Reading the interface between a minibinder and a DUF19 protein

A target phenylalanine, set among tyrosines, valines and methionines, is the landmark of this largely helical binding site. It belongs to a DUF19 domain-containing protein from Panagrolaimomorpha, and the binder is a 67-residue minibinder with three helices.

Target sequence: MQQYLIFLYLYIYLQFYYPIIGLTNTLVDNDTFSTSCSQMSENVISRCMEPILKYSSNVQKSSPKNAKWTLQSGHAFKELCLLYKEFEMCTSLITCQSLSKLGIEASYQYMCGEGYPIFEKYSKCFSEVETENTYLECKNNASNDMEVILEWRQKDQQRYFSELCNIMENYLECCKPNVVKKCGKEAWKLVSKITTDSLKVTMPNCNVKKALFI

Starting binder: SPNRSLIRAIREALDRILDRFRDRDRDRDRDGDRDPKARSRALRSASFFGFIIVFFLIVLYYRLLAQ

The predicted pose of the binder on its target:
């Protein structure tokens, strides 16, 4: 009887001191609300990013013109998704809020995860849209506008990001009819998800919902 | 911050991507670089999602500079 009461008391005592979950939640909450990472964490993220950045640069600069399928979407992006999976593993222990990590994740996480079957399903259709003059006009206008607004980068930073938001909105409105008509609403949802995820990280005040609406 | 060298390394990596896109623009400004073939080749190398990815990498870069 006495020994049983001692074990019961220890059991109750451990229940009160089992708020390790509460301690863990406090530490997790502090990490999730922190805007700073240690330099060690940022160094790790930078090294983990390197394969993606190198591959993206090389594909843009030196893609063979006779490799049309690779140049236009599917094969190059399949390789990028393999490199993104390595990035996820490489950074898996990083729990702090890094703008660089969040930015890369926003660009690749959905497309290379849940969205990858949708991308593969519509990959040929996106390749067809990419070669149409009406789409090429949208991309060319957006690229030209990005060059024009560079003067505002140092003169008025708030205006610069507002103009970037306008450029993305105009690009989406320009290409939406072609993508929806040629590839359908499911393909446009893929575009919408990737764009929205990236805006939440890099331009949280940029609202392009009207441009995305079908 | 004791981590300034890491932030500089990340910025330099992102600058390399931006410089490669700017190198394509400079090639367009060279002798014969007004050639539609050179511009058309640059446009063909950018996939639909490649454009979106690069746009947001440029935005990310300027966000990092603004910190």
């Amino acid at each position: 009887m006495q020994q049983y009461l001692i074990f019961l008391y220890l059991y109750i005592y451990l229940q009160f001191y089992y708020p390790i979950i509460g301690l863990t939640n406090t530490l997790v909450d502090n990490d999730t609300f922190s805007t700073s990472c240690s330099q060690m964490s940022e160094n790790v993220i930078s090294r983990c990013m390197e394969p993606i950045l190198k591959y993206s640069s090389n594909v843009q600069k030196s893609s063979p013109k006779n490799a049309k399928w690779t140049l236009q979407s599917g094969h190059a992006f399949k390789e990028l998704c393999l490199l993104y999976k390595e990035f996820e593993m490489c950074t898996s222990l990083i729990t702090c809020q890094s703008l660089s990590k969040l930015g890369i994740e926003a660009s690749y996480q959905y497309m290379c995860g849940e969205g990858y079957p949708i991308f593969e399903k519509y990959s040929k259709c996106f390749s067809e849209v990419e070669t149409e003059n009406t789409y090429l006009e949208c991309k060319n206008n957006a690229s030209n506008d990005m060059e024009v607004i560079l003067e505002w980068r140092q003169k008025d930073q708030q205006r610069y990001f507002s103009e970037l938001c306008n450029i993305m909105e105009n690009y989406l409105e320009c290409c939406k009819p072609n993508v929806v008509k040629k590839c359908g609403k499911e393909a446009w949802k893929l575009v919408s998800k990737i764009t929205t995820d990236s805006l939440k990280v890099t331009m949280p005040n940029c609202n392009v919902k009207k441009a995305l609406f079908i | 911050s004791p981590n300034r060298s890491l932030i500089r390394a990340i910025r330099e990596a992102l600058d390399r991507i931006l410089d490669r896109f700017r190198d394509r623009d400079r090639d367009r400004d060279r002798d014969g670089d007004r050639d539609p073939k050179a511009r058309s080749r640059a446009l063909r190398s950018a996939s639909f999602f490649g454009f979106i990815i690069v746009f947001f990498l440029i935005v990310l870069y300027y966000r990092l500079l603004a910190q």

All structures and binding effects described here are computed, and none is measured. Each step makes one mutation in the working design, the best binder so far, and is judged against it.

What does Ile52Arg do in the binder's third helix? It is predicted to be tolerated, without benefit, and is set aside. Isoleucine only grazes target Tyr171, Val191, Ile194 and Thr195. The longer arginine rests against Ile194 and hydrogen-bonds to the backbone of target Ser107.

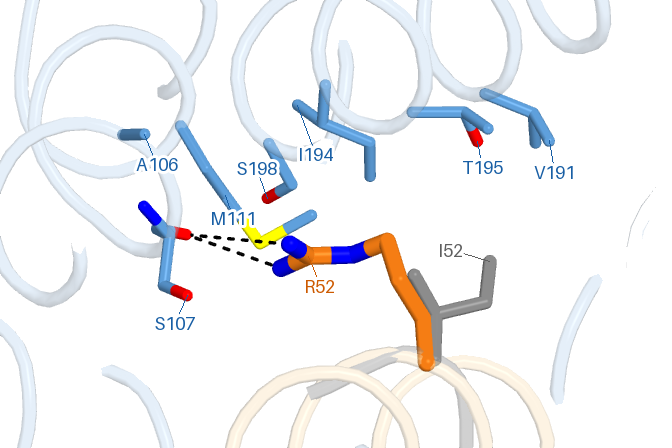
Ile52Arg near target Ser107 and Ile194, with the old side chain gray, the new one orange and target residues blue. Each close-up shows one of several predicted models, with close polar atoms joined by dashes; the discussion ignores those that don't recur across predictions.

How does the loop mutation Phe21Asp fare? Predicted binding is essentially unchanged, so Phe21 stays. Its ring merely brushes target Gln60 and aspartate finds no lasting partner, suggesting there is little to lose here.

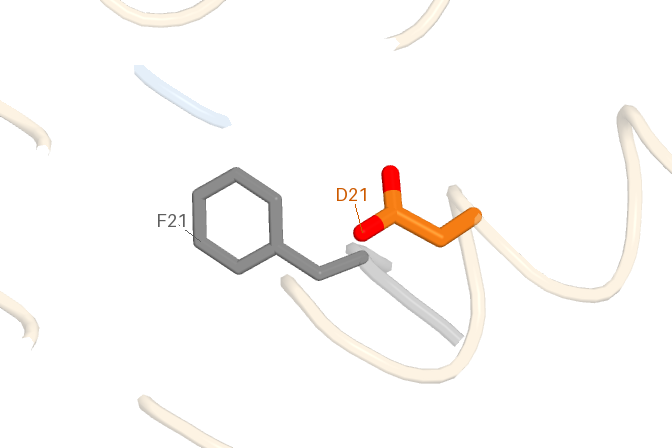
Phe21Asp, with the old binder laid onto the new pose and no target residue close enough to draw.

What follows from Leu65Tyr, near the end of the third helix? It is predicted to impair binding and is dropped. Leucine lightly touches target Arg153, while the bulkier tyrosine holds no steady contact. So small a loss does not readily explain the result.

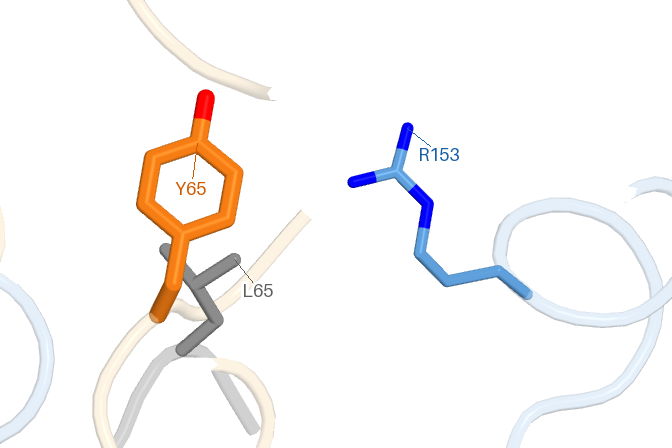
Leu65Tyr beside target Arg153.

What about Arg39Val in the second helix? This mutation is predicted to be advantageous and enters the working design. Neither side chain steadily touches the target, but binder Pro36 now meets target Glu147, and binder Val59 meets target Leu164. The benefit is probably indirect, perhaps through how the helices settle.

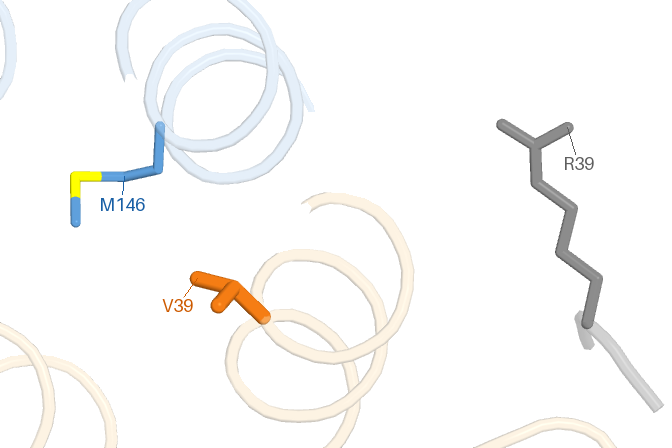
Arg39Val near target Met146, with the old binder laid onto the new pose.

Does Arg44Lys, also in the second helix, change anything? It is predicted to be tolerated, and the working design keeps arginine. Both positively charged residues lie against target Asn140 and Ser143, hydrogen-bond to Asn144 and make a backbone hydrogen bond with Lys139, consistent with an even exchange.

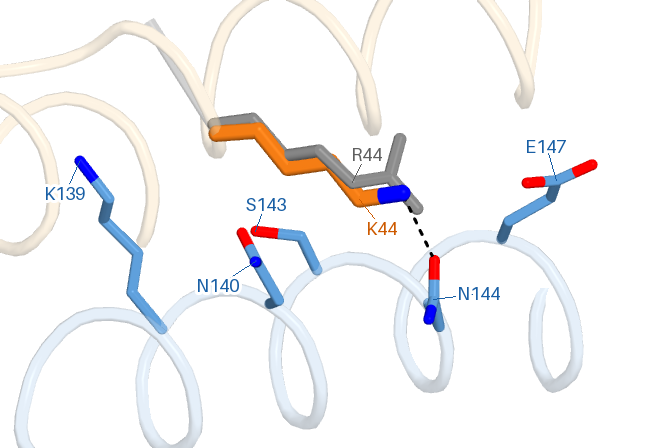
Arg44Lys with target Lys139, Asn140, Ser143 and Asn144.

What is the effect of Ser47Asn, in the loop before the third helix? Modelled binding stays about level, and serine remains. A hydrogen bond to the backbone of target Trp69 gives way to one with target Thr70, while contact with target Gln72 persists. One small polar residue seems to stand in for another.

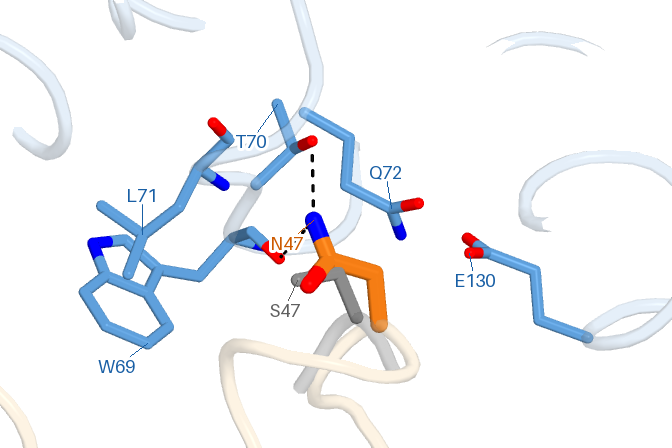
Ser47Asn among target Trp69, Thr70 and Gln72.

How does the second helix take Ser45Val? The mutation is predicted to be neutral and is not kept. Serine skims target Ala67, Trp69 and Lys139, and valine skims only Lys139, so the added hydrophobic surface apparently finds little to cover.

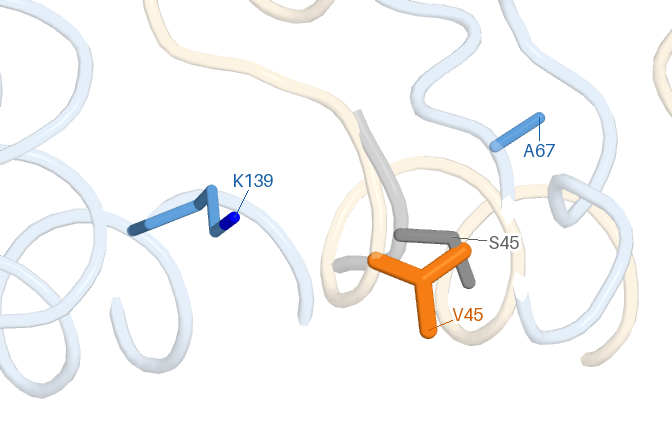
Ser45Val near target Ala67 and Lys139.

What does Ile52Arg do now that the binder carries Val39? This time it is predicted to improve binding, and it is carried forward. As before, arginine replaces glancing contacts with packing against target Ile194 and a hydrogen bond to the backbone of target Ser107. Its long carbon stem and polar tip plausibly suit a greasy surface with a backbone oxygen within reach. Elsewhere, binder Leu6 gains target Ile45 and binder Arg16 gains target Lys54, though other contacts go. Arginine's own contacts match the earlier step, so they do not explain the different outcome.

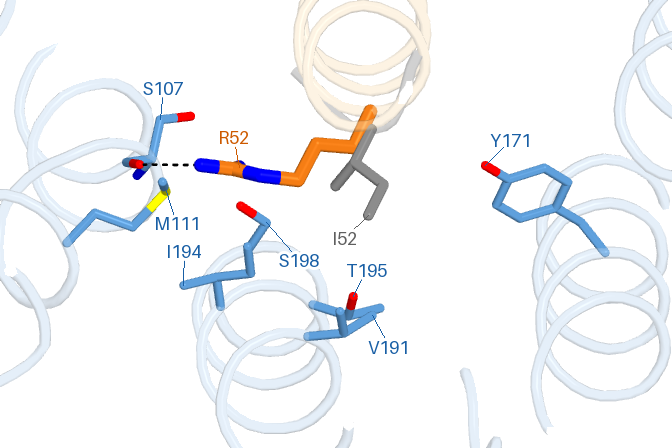
Ile52Arg in the Val39 binder, with target Ser107, Ile194 and Ser198.

And how does Arg44Lys fare alongside binder Val39 and Arg52? Here it is predicted to be advantageous, and it joins the working design. Lysine keeps arginine's links to target Lys139, Asn140 and Asn144, and adds packing and a backbone hydrogen bond with target Ser143. In the earlier step arginine already touched Ser143, but in this setting it does not, which may leave the shorter lysine more to offer.

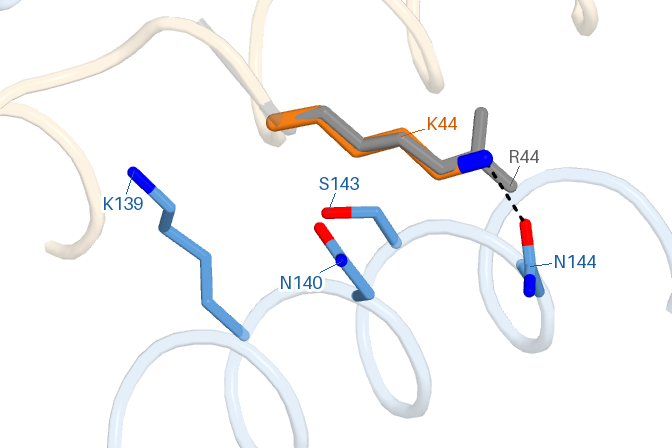
Arg44Lys in the Val39 and Arg52 binder, with target Lys139, Asn140, Ser143 and Asn144.

What happens with Ile17Asn in the first helix? It is predicted to be strongly damaging, and isoleucine stays. Isoleucine sits against target Ser57, whereas asparagine scarcely reaches target Gln60. The binder shifts, losing hydrogen bonds to target Glu42 and Ser57 and the salt bridge from its Lys37 to target Glu147. A nonpolar side chain here may help seat the whole helix.

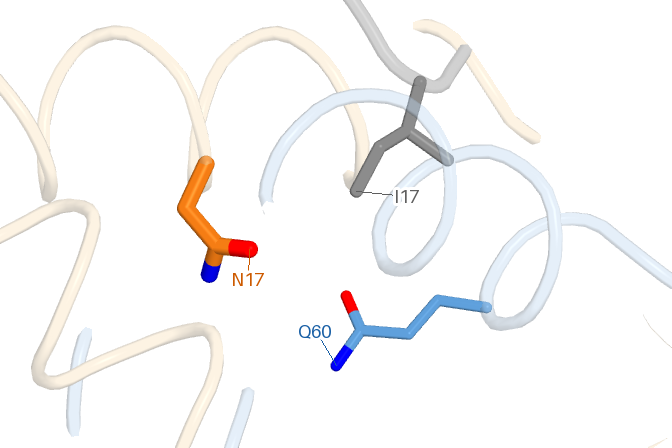
Ile17Asn near target Gln60, with the old binder laid onto the new pose.

What comes of Phe48Gln at the start of the third helix? It is predicted to impair binding severely and is rejected. Phenylalanine nestles among target Phe126, Val129, Tyr135, Val179 and Val191, with a backbone hydrogen bond to Glu130. The glutamine variant cannot be placed reliably on the target, so its contacts are unknown. A polar amide is probably a poor substitute for a ring in this hydrophobic pocket.

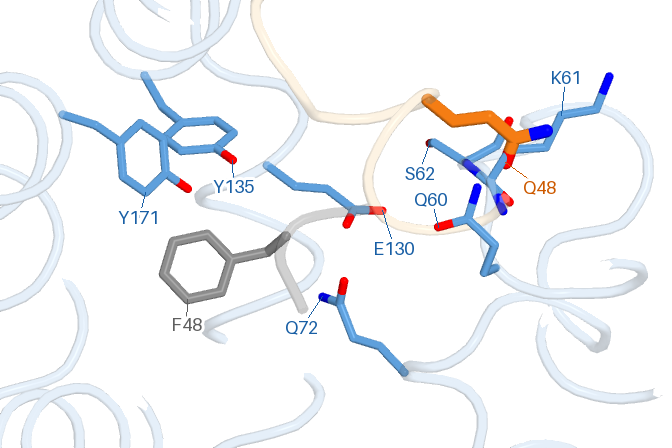
Phe48Gln, with the variant laid onto the earlier design's pose, near target Gln72, Glu130, Tyr135 and Tyr171.

How does Arg52Gln compare? The prediction is heavily impaired binding, so Arg52 remains. In the working design, arginine lies along target Ile194 and hydrogen-bonds to target Ser198 and the Ser107 backbone. Glutamine trades these for a hydrogen bond to target Thr195. Polarity alone seems insufficient, and arginine's reach or charge may be what matters in this setting.

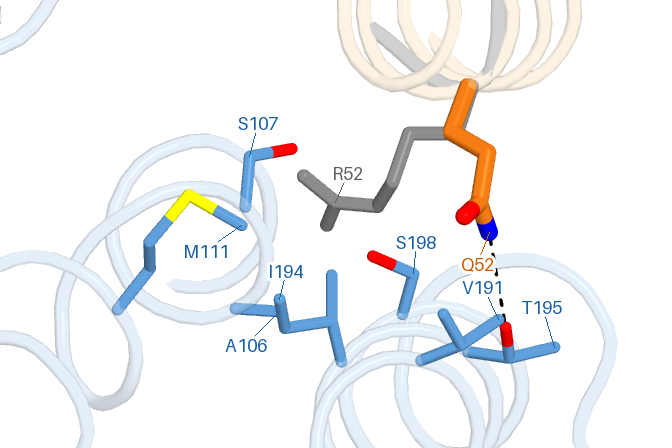
Arg52Gln among target Ser107, Ile194, Thr195 and Ser198.

What does the charge reversal Arg63Glu do late in the third helix? It is predicted to be highly damaging and is discarded. Arginine touches target Leu99 and Phe161 and hydrogen-bonds to the backbone of target Thr202. Glutamate keeps only Phe161. It is shorter and cannot donate a hydrogen bond to a backbone oxygen, which likely contributes to the loss.

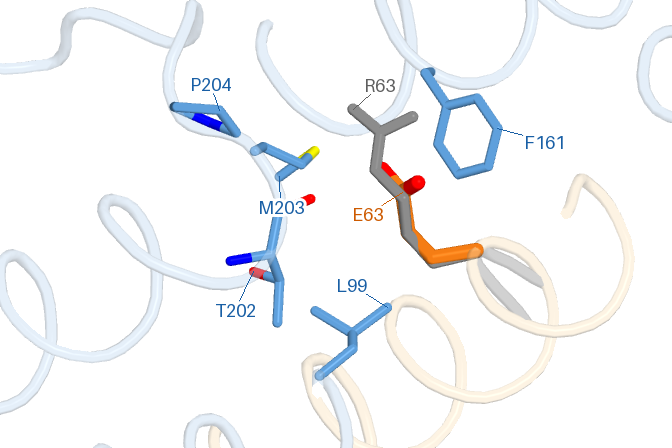
Arg63Glu with target Leu99, Phe161 and Thr202.

Where does Pro36Ala, in the second helix, lead? It is predicted to impair binding, and proline is retained. Both residues contact target Glu147 and Leu150, but nearby binder Asp33 loses its salt bridge to target Arg153 and its hydrogen bond to target Gln154. Proline's rigid ring may help hold the preceding loop in position.

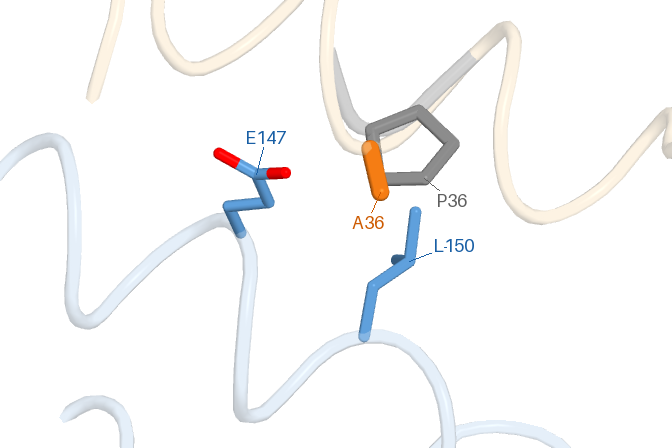
Pro36Ala beside target Glu147 and Leu150.

What is the result of Phe51Gln in the third helix? This step is predicted to be very damaging and is not adopted. Phenylalanine presses against target Lys139, Ala142 and Tyr171. Glutamine loses Ala142 and gains a hydrogen bond to target Tyr135, while contacts at the binder's amino end rearrange. The new bond apparently cannot replace a broad nonpolar face.

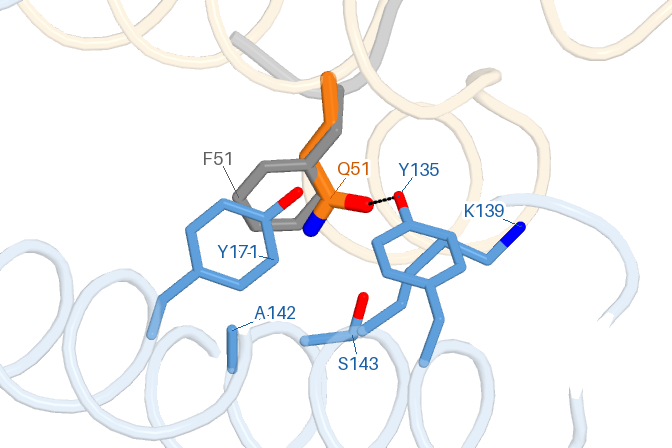
Phe51Gln among target Tyr135, Lys139, Ala142 and Tyr171.

How does the same helix respond to Phe49Pro? Binding is predicted to be greatly impaired, so the working design stands. Phenylalanine contacts target Gln72, Phe119, Phe126, Val191 and Ile194. With proline the binder moves, and the residue meets target Trp69 instead. Lost hydrophobic bulk and a constrained backbone could both contribute.

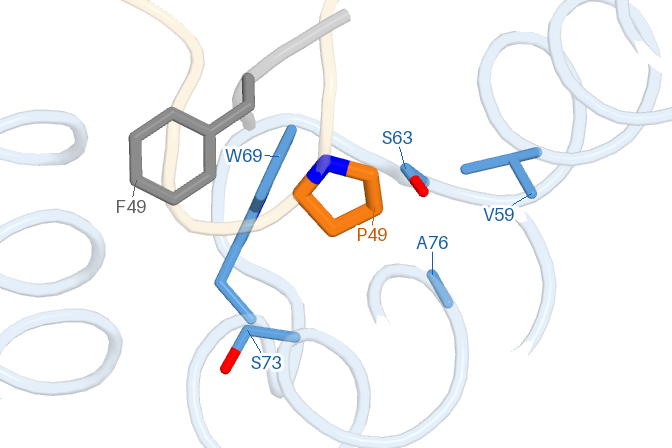
Phe49Pro near target Trp69, Ser73 and Ala76, with the old binder laid onto the new pose.

What does Phe49Ile do at that position? It is predicted to be tolerated, with no clear gain, and phenylalanine stays. Isoleucine keeps target Phe119 and Phe126, exchanges Val191 and Ile194 for Leu71 and Met111, and makes a backbone hydrogen bond with Gln72. This pocket seems to need hydrophobic bulk more than an aromatic ring.

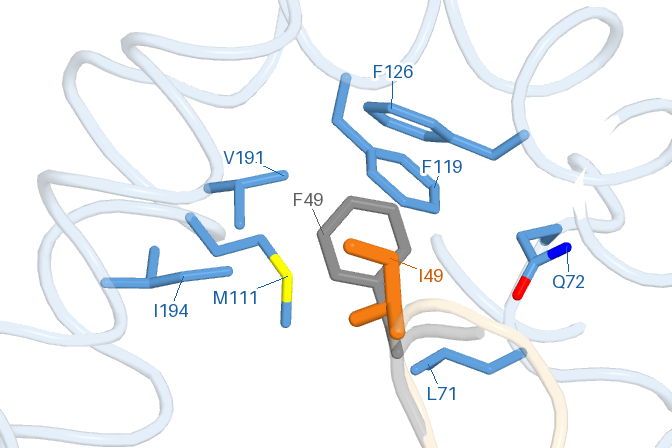
Phe49Ile among target Leu71, Gln72, Met111, Phe119 and Phe126.

The best design overall carries Arg39Val, Arg44Lys and Ile52Arg. It is predicted to bind far better than the starting binder, and its interface is modelled with confidence.

Final binder: SPNRSLIRAIREALDRILDRFRDRDRDRDRDGDRDPKAVSRALKSASFFGFRIVFFLIVLYYRLLAQ

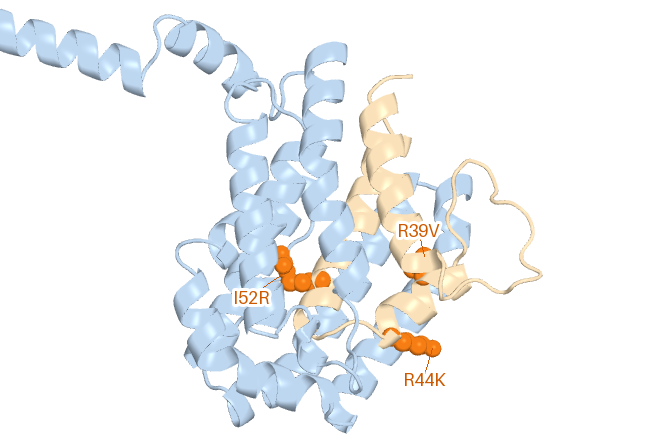
The final complex, with the target pale blue, the binder pale orange and the side chains changed by Arg39Val, Arg44Lys and Ile52Arg as orange spheres.

For this target, the predictions favor a binder with a hydrophobic third helix. They support phenylalanine at binder position 48, facing target Phe126 and Tyr135, phenylalanine at 51, facing target Tyr171, and phenylalanine or isoleucine at 49. Binder Phe55, Phe56, Val59 and Leu60 extend this surface, though no step tests them. Arginines at binder positions 52 and 63 suit places where a long side chain can both pack and reach the target's backbone.

Around that core, the predictions favor binder Ile17, Pro36, Val39 and Lys44, with Arg52 and Lys44 helping only once other mutations are present. Binder positions 21, 45 and 47 accept the alternatives tried. The choices to avoid are glutamine at 48, 51 or 52, asparagine at 17, proline at 49 and glutamate at 63, along with the less costly alanine at 36 and tyrosine at 65.